The target is a ClpX-type ZB domain-containing protein from a bacterium of the genus Afipia. The binding site is a largely hydrophobic surface on its helices, and the binder is a 63-residue minibinder that meets it with two helices and the loop between them.

Target sequence: MRERFSTAIYCNFCGKGKHEVGRMIAAPGPDTAHICDGCVSLFARQQASVLALAEQTTAAMRTLSALSNAALAASTGGTGREAQELRFAANRAWHELQHVLSLWLQPATDHTQEPPRHG

Starting binder: MSPKRKYIRFVLRRAKELKATFPNPIVKAIIVLAVRRLGDAVAGDDPELKEEVRRGVEELRRQ

The two are predicted to dock like this:
């Protein structure tokens, strides 16, 4: 069994397992993404590449949002209970997904140093 | 066909095209994760719909 993501840890950026990298780093929070030391070094040297990833992810999520809305329209023709339950479930899932992705795409490690923030 | 099943089939079908649009494997993985979350939420406790989502997501991931 090699598909258990909770027990098998892979870099979310390059796909290498922990035996293929020097160090695997977990983002803060529950059920978060992992990144290996090689990707950290690469992204630190290629700041524009990190911005491109964030921009491409944002574009993909905008398209998926439009796809979800199109699927809702194609799948519901009225105000019935099943149609309302579908809209509620899809919208709730979408908001939760946006929240998770916003946490993942934020530079959470920018605050590892905590100097006084005086202007 | 039920509205939930129509939604799931629509999303799974169109997600193949979306995934192909973005060559970056990290973006592809995020698309697959997002599709699974949307599908599972819509499927709820319906075992037939949950299985359809599982199979569709696995096929999407292989491509």
């Amino acid at each position: 069994m090699r598909e258990r993501f909770s027990t098998a840890i892979y870099c979310n950026f390059c796909g290498k397992g922990k035996h293929e990298v020097g160090r695997m780093i977990a983002a803060p929070g529950p059920d978060t993404a992992h990144i290996c030391d090689g990707c950290v070094s690469l992204f630190a040297r290629q700041q524009a590449s990190v911005l491109a990833l964030a921009e491409q992810t944002t574009a993909a999520m905008r398209t998926l949002s439009a796809l979800s809305n199109a699927a809702l329209a194609a799948s519901t023709g009225g105000t019935g209970r099943e149609a309302q339950e579908l809209r509620f479930a899809a919208n709730r899932a979408w908001h939760e997904l946006q929240h998770v992705l916003s946490l993942w795409l934020q530079p959470a490690t920018d605050h590892t140093q905590e100097p006084p923030r005086h202007g | 066909m039920s509205p939930k099943r129509k939604y799931i089939r629509f999303v799974l079908r169109r997600a193949k095209e979306l995934k192909a649009t973005f060559p970056n494997p990290i973006v592809k993985a995020i698309i697959v994760l997002a599709v699974r979350r949307l599908g599972d939420a819509v499927a709820g406790d319906d075992p037939e719909l949950k299985e359809e989502v599982r199979r569709g997501v696995e096929e999407l991931r292989r491509q």

Every structure and outcome here comes from prediction, and nothing is measured. Each trial swaps binder residues in the current lead, which at first is the starting design.

Is V27E predicted to compromise binding relative to the starting design? Yes, severely, and no reliable pose emerges. The binder's V27, in helix 2, only grazes target L53, Q56, T57 and A60. A glutamate there may bury a charge with nothing to balance it.

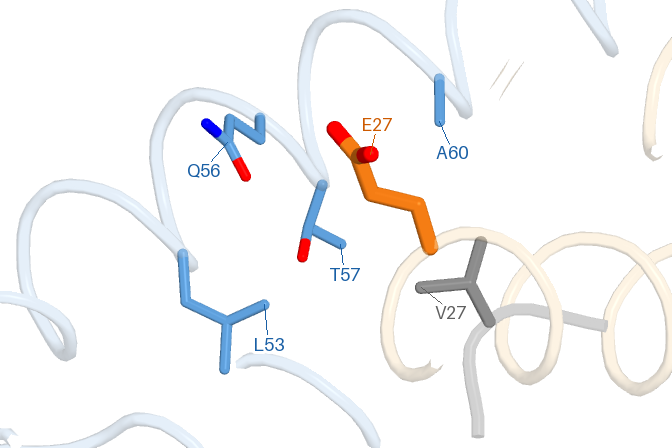
V27E beside target L53, Q56, T57 and A60, with the old side chain gray, the new one orange and target residues blue. Dashes in these pictures mark polar contacts in a single prediction; some don't hold up in repeat predictions, and the text doesn't count them.

I'm deciding whether to order I26Q/V42D. Is it expected to bind better or worse than the current lead? Far worse, with no dependable placement. In helix 2, binder I26 rests on target L53, and binder V42 on target L86 and A90. Polar replacements probably suit these greasy spots poorly, though either could be responsible.

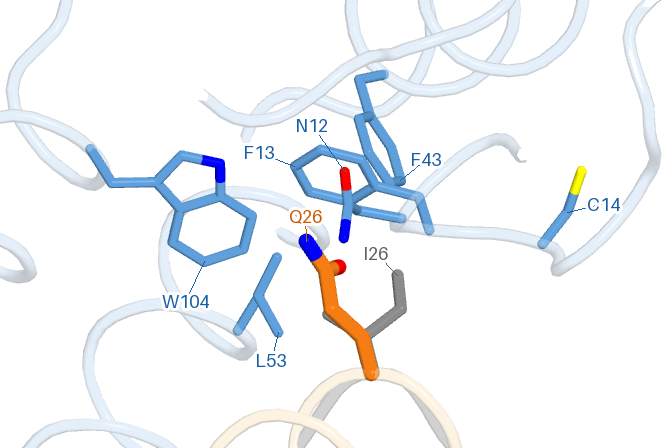
I26Q, shown with target residues including L53 and W104.

Could you tell me whether P3A/K16P improves predicted affinity? Yes, it improves, and this becomes the current lead. In helix 1, binder A3 keeps proline's contact with target E82, adds a backbone hydrogen bond to it and reaches target S75. Alanine has the backbone NH that proline lacks, which may help. Binder position 16 has no lasting target contact either way, but the swaps come together, so neither can take the credit.

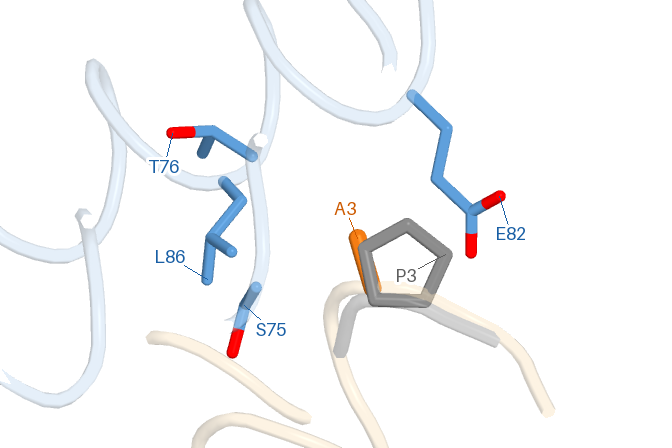
P3A with target S75, T76, E82 and L86.

After R14H, does the modelled binder attach better than before? No, about as before, so the lead stays. Both side chains lie against target L67 from helix 1, suggesting that this contact doesn't depend on arginine's charge.

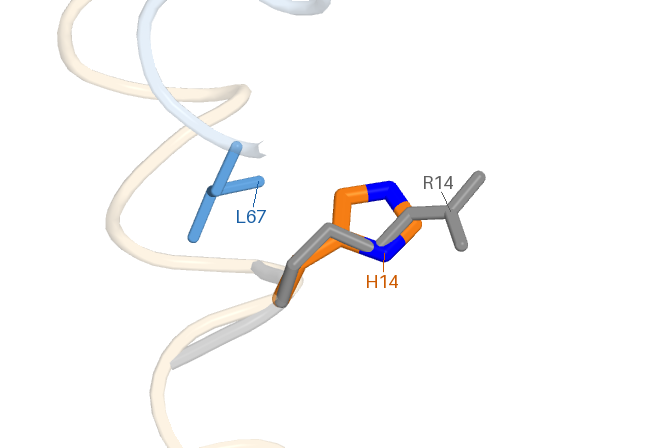
R14H with target L67.

Would F22L/I31H be predicted to bind better or worse than the current lead? Neither; it is about the same and is not kept. In the binder's loop, L22 holds target A60 but lets go of A59, while H31 in helix 2 leaves target A60. The binder's P23 and N24 pick up target Q56, perhaps offsetting the losses.

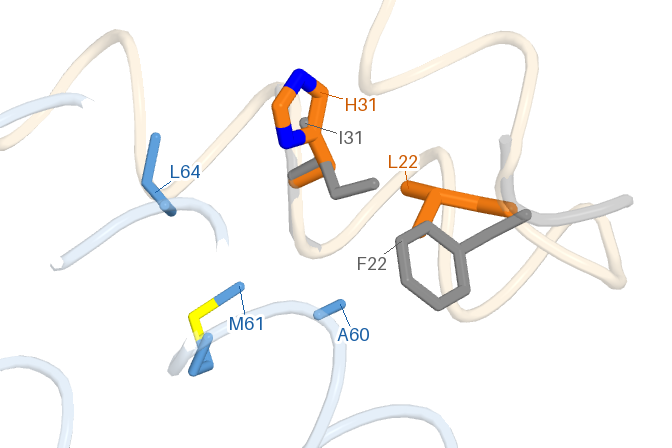
F22L and I31H with target A60, M61 and L64.

Does L18W/A41F compromise computed binding? Yes, it does. In helix 1, binder W18 keeps leucine's contacts with target T63 and L64, adds L67 and hydrogen-bonds to the A60 backbone. In helix 2, binder F41 presses on target R92, A93 and E96, where alanine made little contact. But binder Y7 and V42 lose target A90, and binder A34 loses target M61, so the added bulk may disturb the fit.

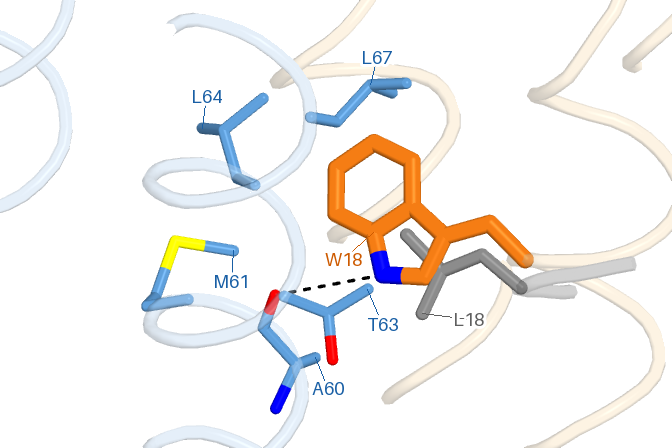
L18W with target A60, M61, T63, L64 and L67.

Suppose I order A15K/L18K: should I expect better or worse binding? Far worse, and the prediction finds no trustworthy pose. In helix 1, binder A15 sits at the edge of target L67, and binder L18 covers target T63 and L64. Lysine's charge probably suits this leucine-rich patch badly, though the two swaps can't be separated.

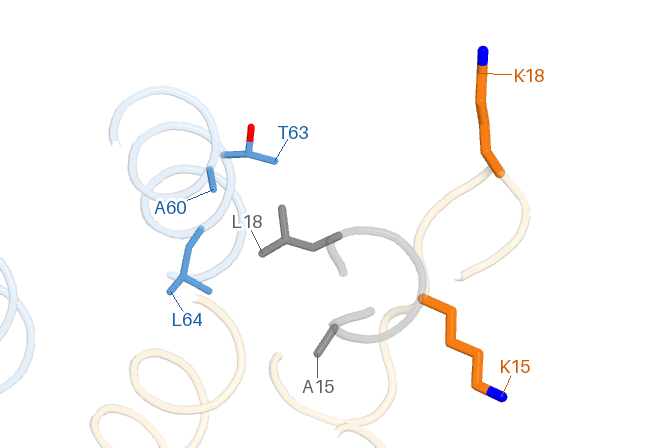
A15K and L18K with target A60, T63 and L64.

I'd be obliged to know whether A41G improves predicted affinity. Yes, it does, and it joins the current lead. Like alanine, binder G41 only brushes target A89 and A93, and binder V42 even loses target L86. The contacts don't explain the gain; removing a methyl group may let the helices settle more comfortably.

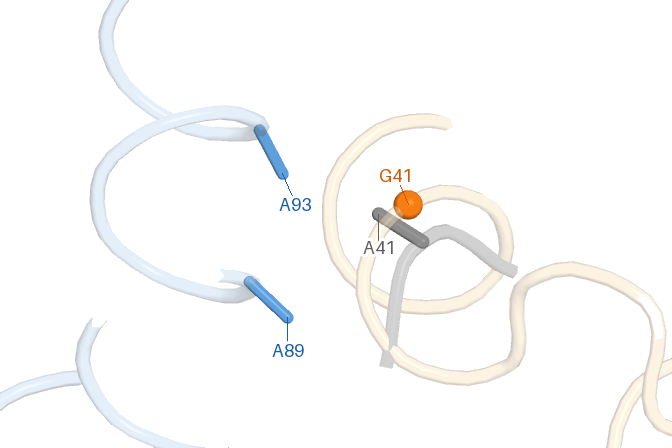
A41G with target A89 and A93.

Could you say whether the binder is modelled to attach better after L18E/A34L? No, far less well. Binder E18 keeps target T63 but loses L64. In helix 2, binder L34 adds target L64 and L101 to alanine's M61 and L97, while binder L38 loses target L64 and A93. A charge beside a hydrophobic patch and crowding at the center are both plausible causes.

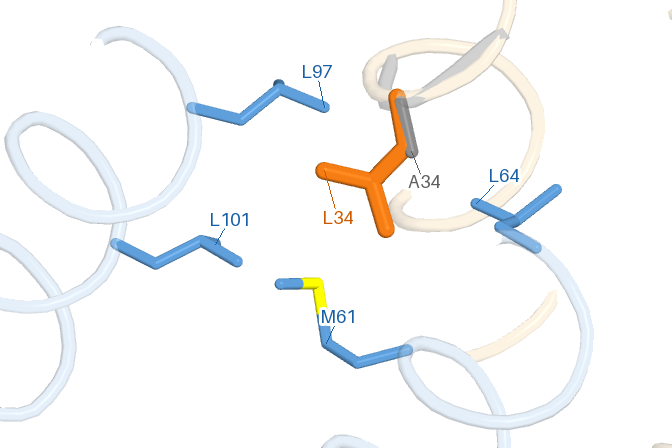
A34L with target M61, L64, L97 and L101.

Would N24R bind better or worse in the prediction? Far worse, with no convincing pose. The binder's N24 lies in the loop, only skimming target L53 and Q56, so its contacts explain little. Asparagine may help shape the turn, or arginine may lack room.

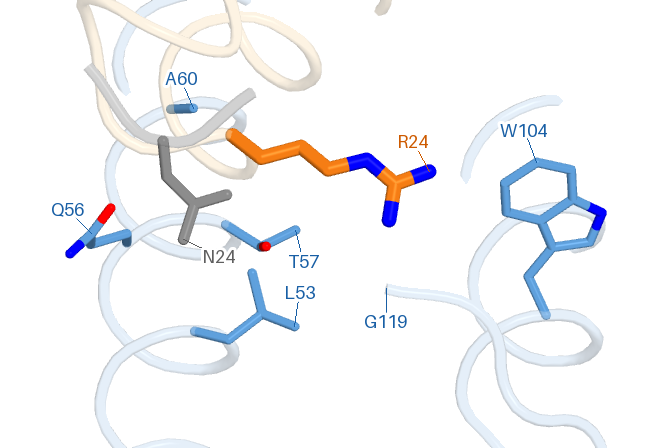
N24R with target residues including L53, Q56, T57 and A60.

Is K6R/L33M expected to compromise binding? No, it's an improvement, and both swaps enter the current lead. In helix 1, binder R6 keeps lysine's contact with target S75 and adds a hydrogen bond to its backbone. In helix 2, binder M33 reaches target L97, which binder R37 gives up; leucine had no consistent partner. Either the new bond or methionine's flexible reach could account for the gain.

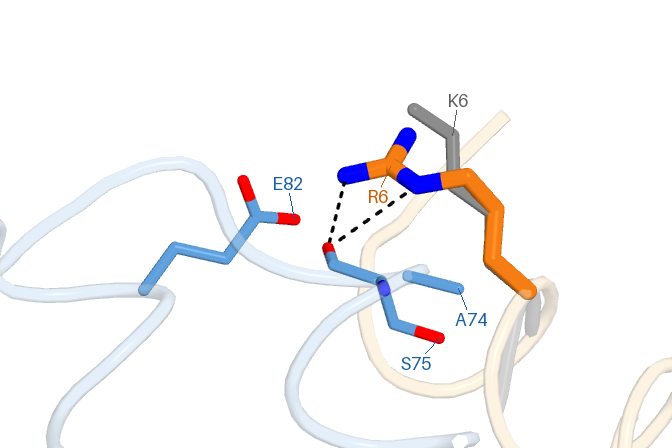
K6R with target A74, S75 and E82.

If I order K4L/F22E, is it predicted to bind better or worse? Worse. In helix 1, binder L4 settles onto target L86, which lysine hardly reached, but binder E22 gives up the ring's packing against target A59 and A60. Losing that nonpolar cover may outweigh both the new contact and a hydrogen bond from binder N24 to target Q56.

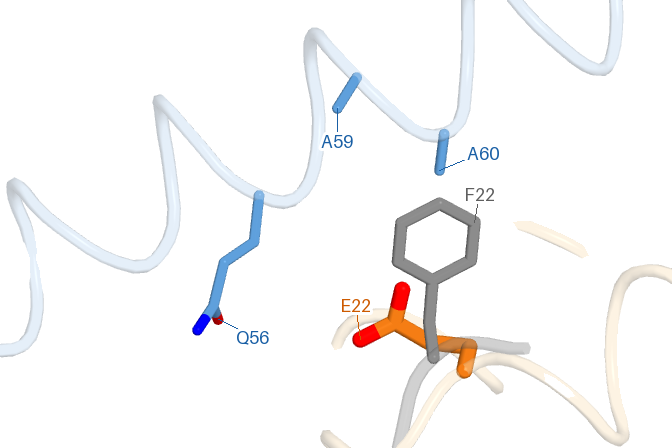
F22E with target Q56, A59 and A60.

Might you tell me whether F22Y/R37K improves computed affinity? No, it is steady, and the lead is unchanged. Binder Y22 still covers target A59 and A60, adding Q56 and a hydrogen bond to the A60 backbone. In helix 2, binder K37 keeps target V100 and adds L97. Both swaps are conservative, and the extra contacts bring no evident benefit.

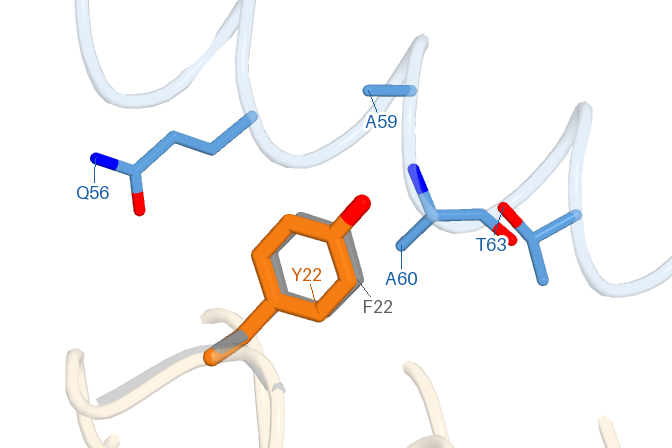
F22Y with target Q56, A59, A60 and T63.

Does the binder attach better in the model after V11L/N24F? No, far less well, and its position becomes uncertain. Binder V11 in helix 1 lightly meets target L67 and A71, and binder N24 is similarly slight against target L53 and Q56. Both replacements are larger and may not fit, but the blame can't be divided.

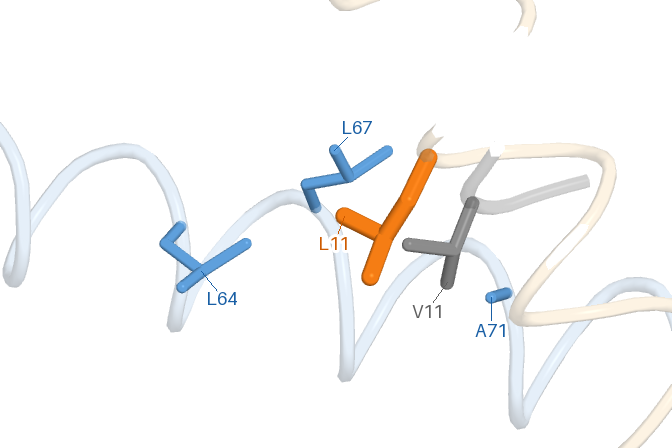
V11L with target L64, L67 and A71.

Would A34F be expected to bind better or worse than the current lead? Far worse. Binder F34 keeps target M61 and L97 and adds L64 and L101, as leucine did, while binder M33 loses target L97. This swap stands alone, which strengthens the inference that alanine already fills the space and larger side chains act as wedges.

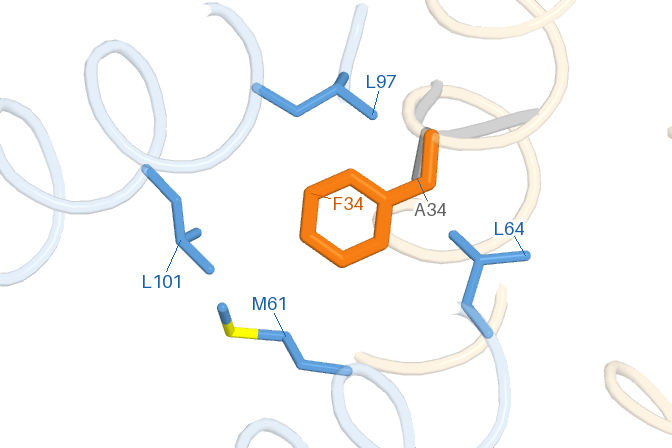
A34F with target M61, L64, L97 and L101.

Does A3W/V35Y compromise predicted binding? Yes, it weakens it. Binder W3 spreads over target S75, T76 and E82, and binder Y35 in helix 2 leans on target L64, which valine scarcely met. However, binder R6 loses its hydrogen bond to target S75, and binder L38 loses target W94. The rings may gain their contacts at the expense of better ones.

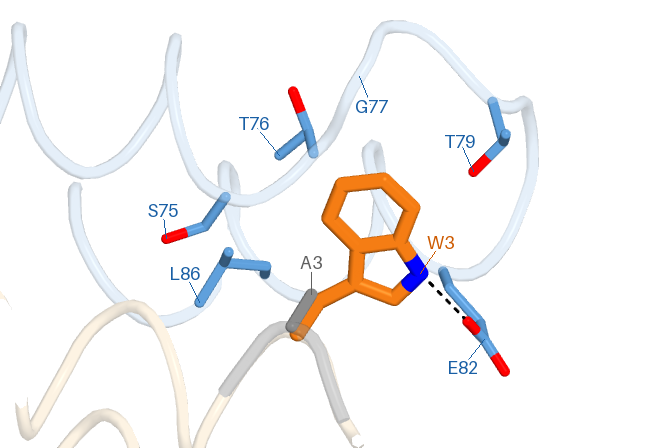
A3W with target residues including S75, T76 and E82.

I'm weighing an order for V11F. Is its modelled binding better or worse? Worse. Binder F11 lies against target L64, L67 and S68, where valine's contact was slight. No lost contact accounts for the drop, but, as with V11L/N24F, the space may be too tight.

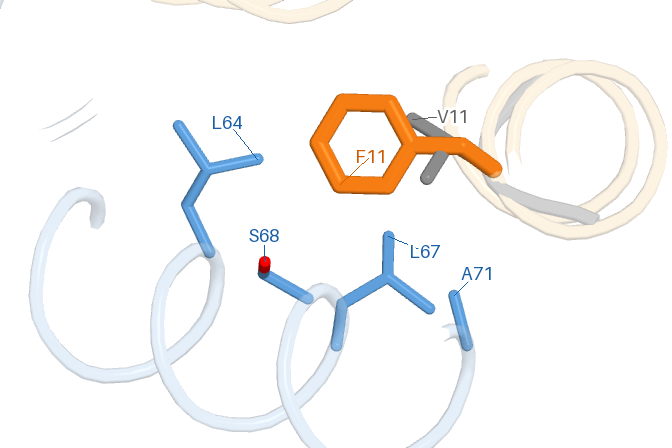
V11F with target L64, L67, S68 and A71.

Would you tell me whether G41S improves predicted affinity? No, it drops. Binder S41 hydrogen-bonds to the backbone of target A89, but binder Y7 loses target A90 and binder L38 loses target A93. Along with the alanine and phenylalanine results, this suggests that a side chain here hinders close approach.

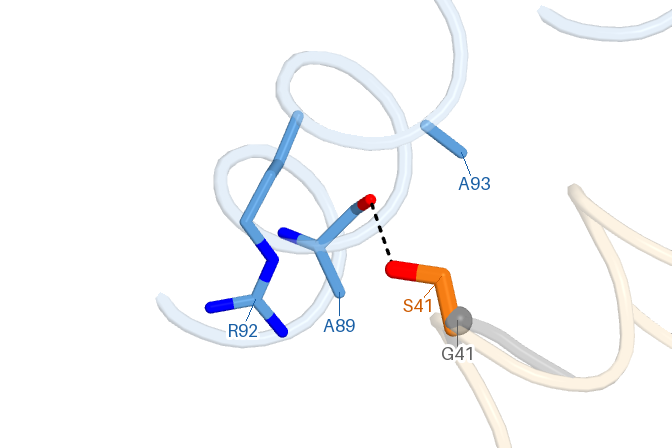
G41S with target A89, R92 and A93.

After Y7T, is the binder predicted to attach better? No, far less well, with no credible pose. From helix 1, binder Y7 nestles among target A71, L72, L86 and A90 and hydrogen-bonds to target S68 and, through a backbone bond, S75. Threonine keeps a hydroxyl but is probably too short to fill this pocket.

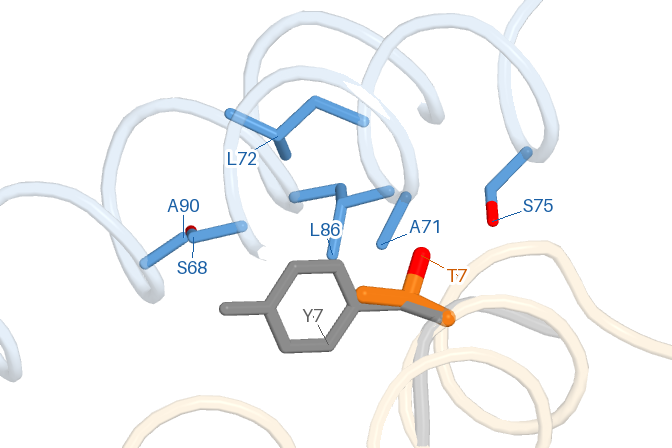
Y7T with target S68, A71, L72, S75, L86 and A90.

The best design overall carries P3A/K6R/K16P/L33M/A41G. It is predicted to bind far better than the start, with a confidently modelled interface.

Final binder: MSAKRRYIRFVLRRAPELKATFPNPIVKAIIVMAVRRLGDGVAGDDPELKEEVRRGVEELRRQ

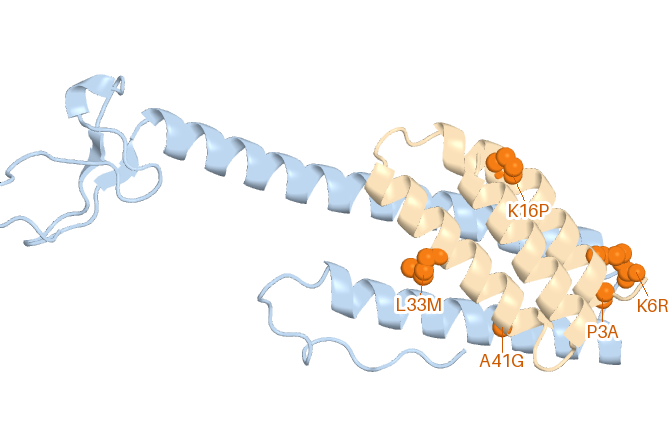
The final complex, with the target pale blue, the binder pale orange and the changed side chains as orange spheres.

What does this target want from a binder? The predictions favor a close, mostly nonpolar fit. On helix 1, they favor Y7 as an anchor in the pocket by target S68, L72 and L86, and L18 over target T63 and L64. Binder F10, never varied, covers target L67 to A74. Binder A3 and R6 hydrogen-bond to target E82 and S75, though each arrives with another swap.

On helix 2, the favored design sets hydrophobic I26, I30, M33, L38 and V42 along the target's L53, W104, L97, W94 and L86. It keeps small residues where the chains come close: V11, A34 and G41. Binder position 14 accepts histidine, and loop position 22 tolerates leucine or tyrosine in the pairs tried.

The predictions disfavor shrinking binder Y7, enlarging positions 11, 34 or 41, giving V27 a negative charge and putting large residues at N24. On evidence from paired swaps only, they also disfavor charged or polar residues at 18, 26 and 42, and glutamate at 22. Extra contacts from a bulkier side chain are no guarantee of better predicted binding.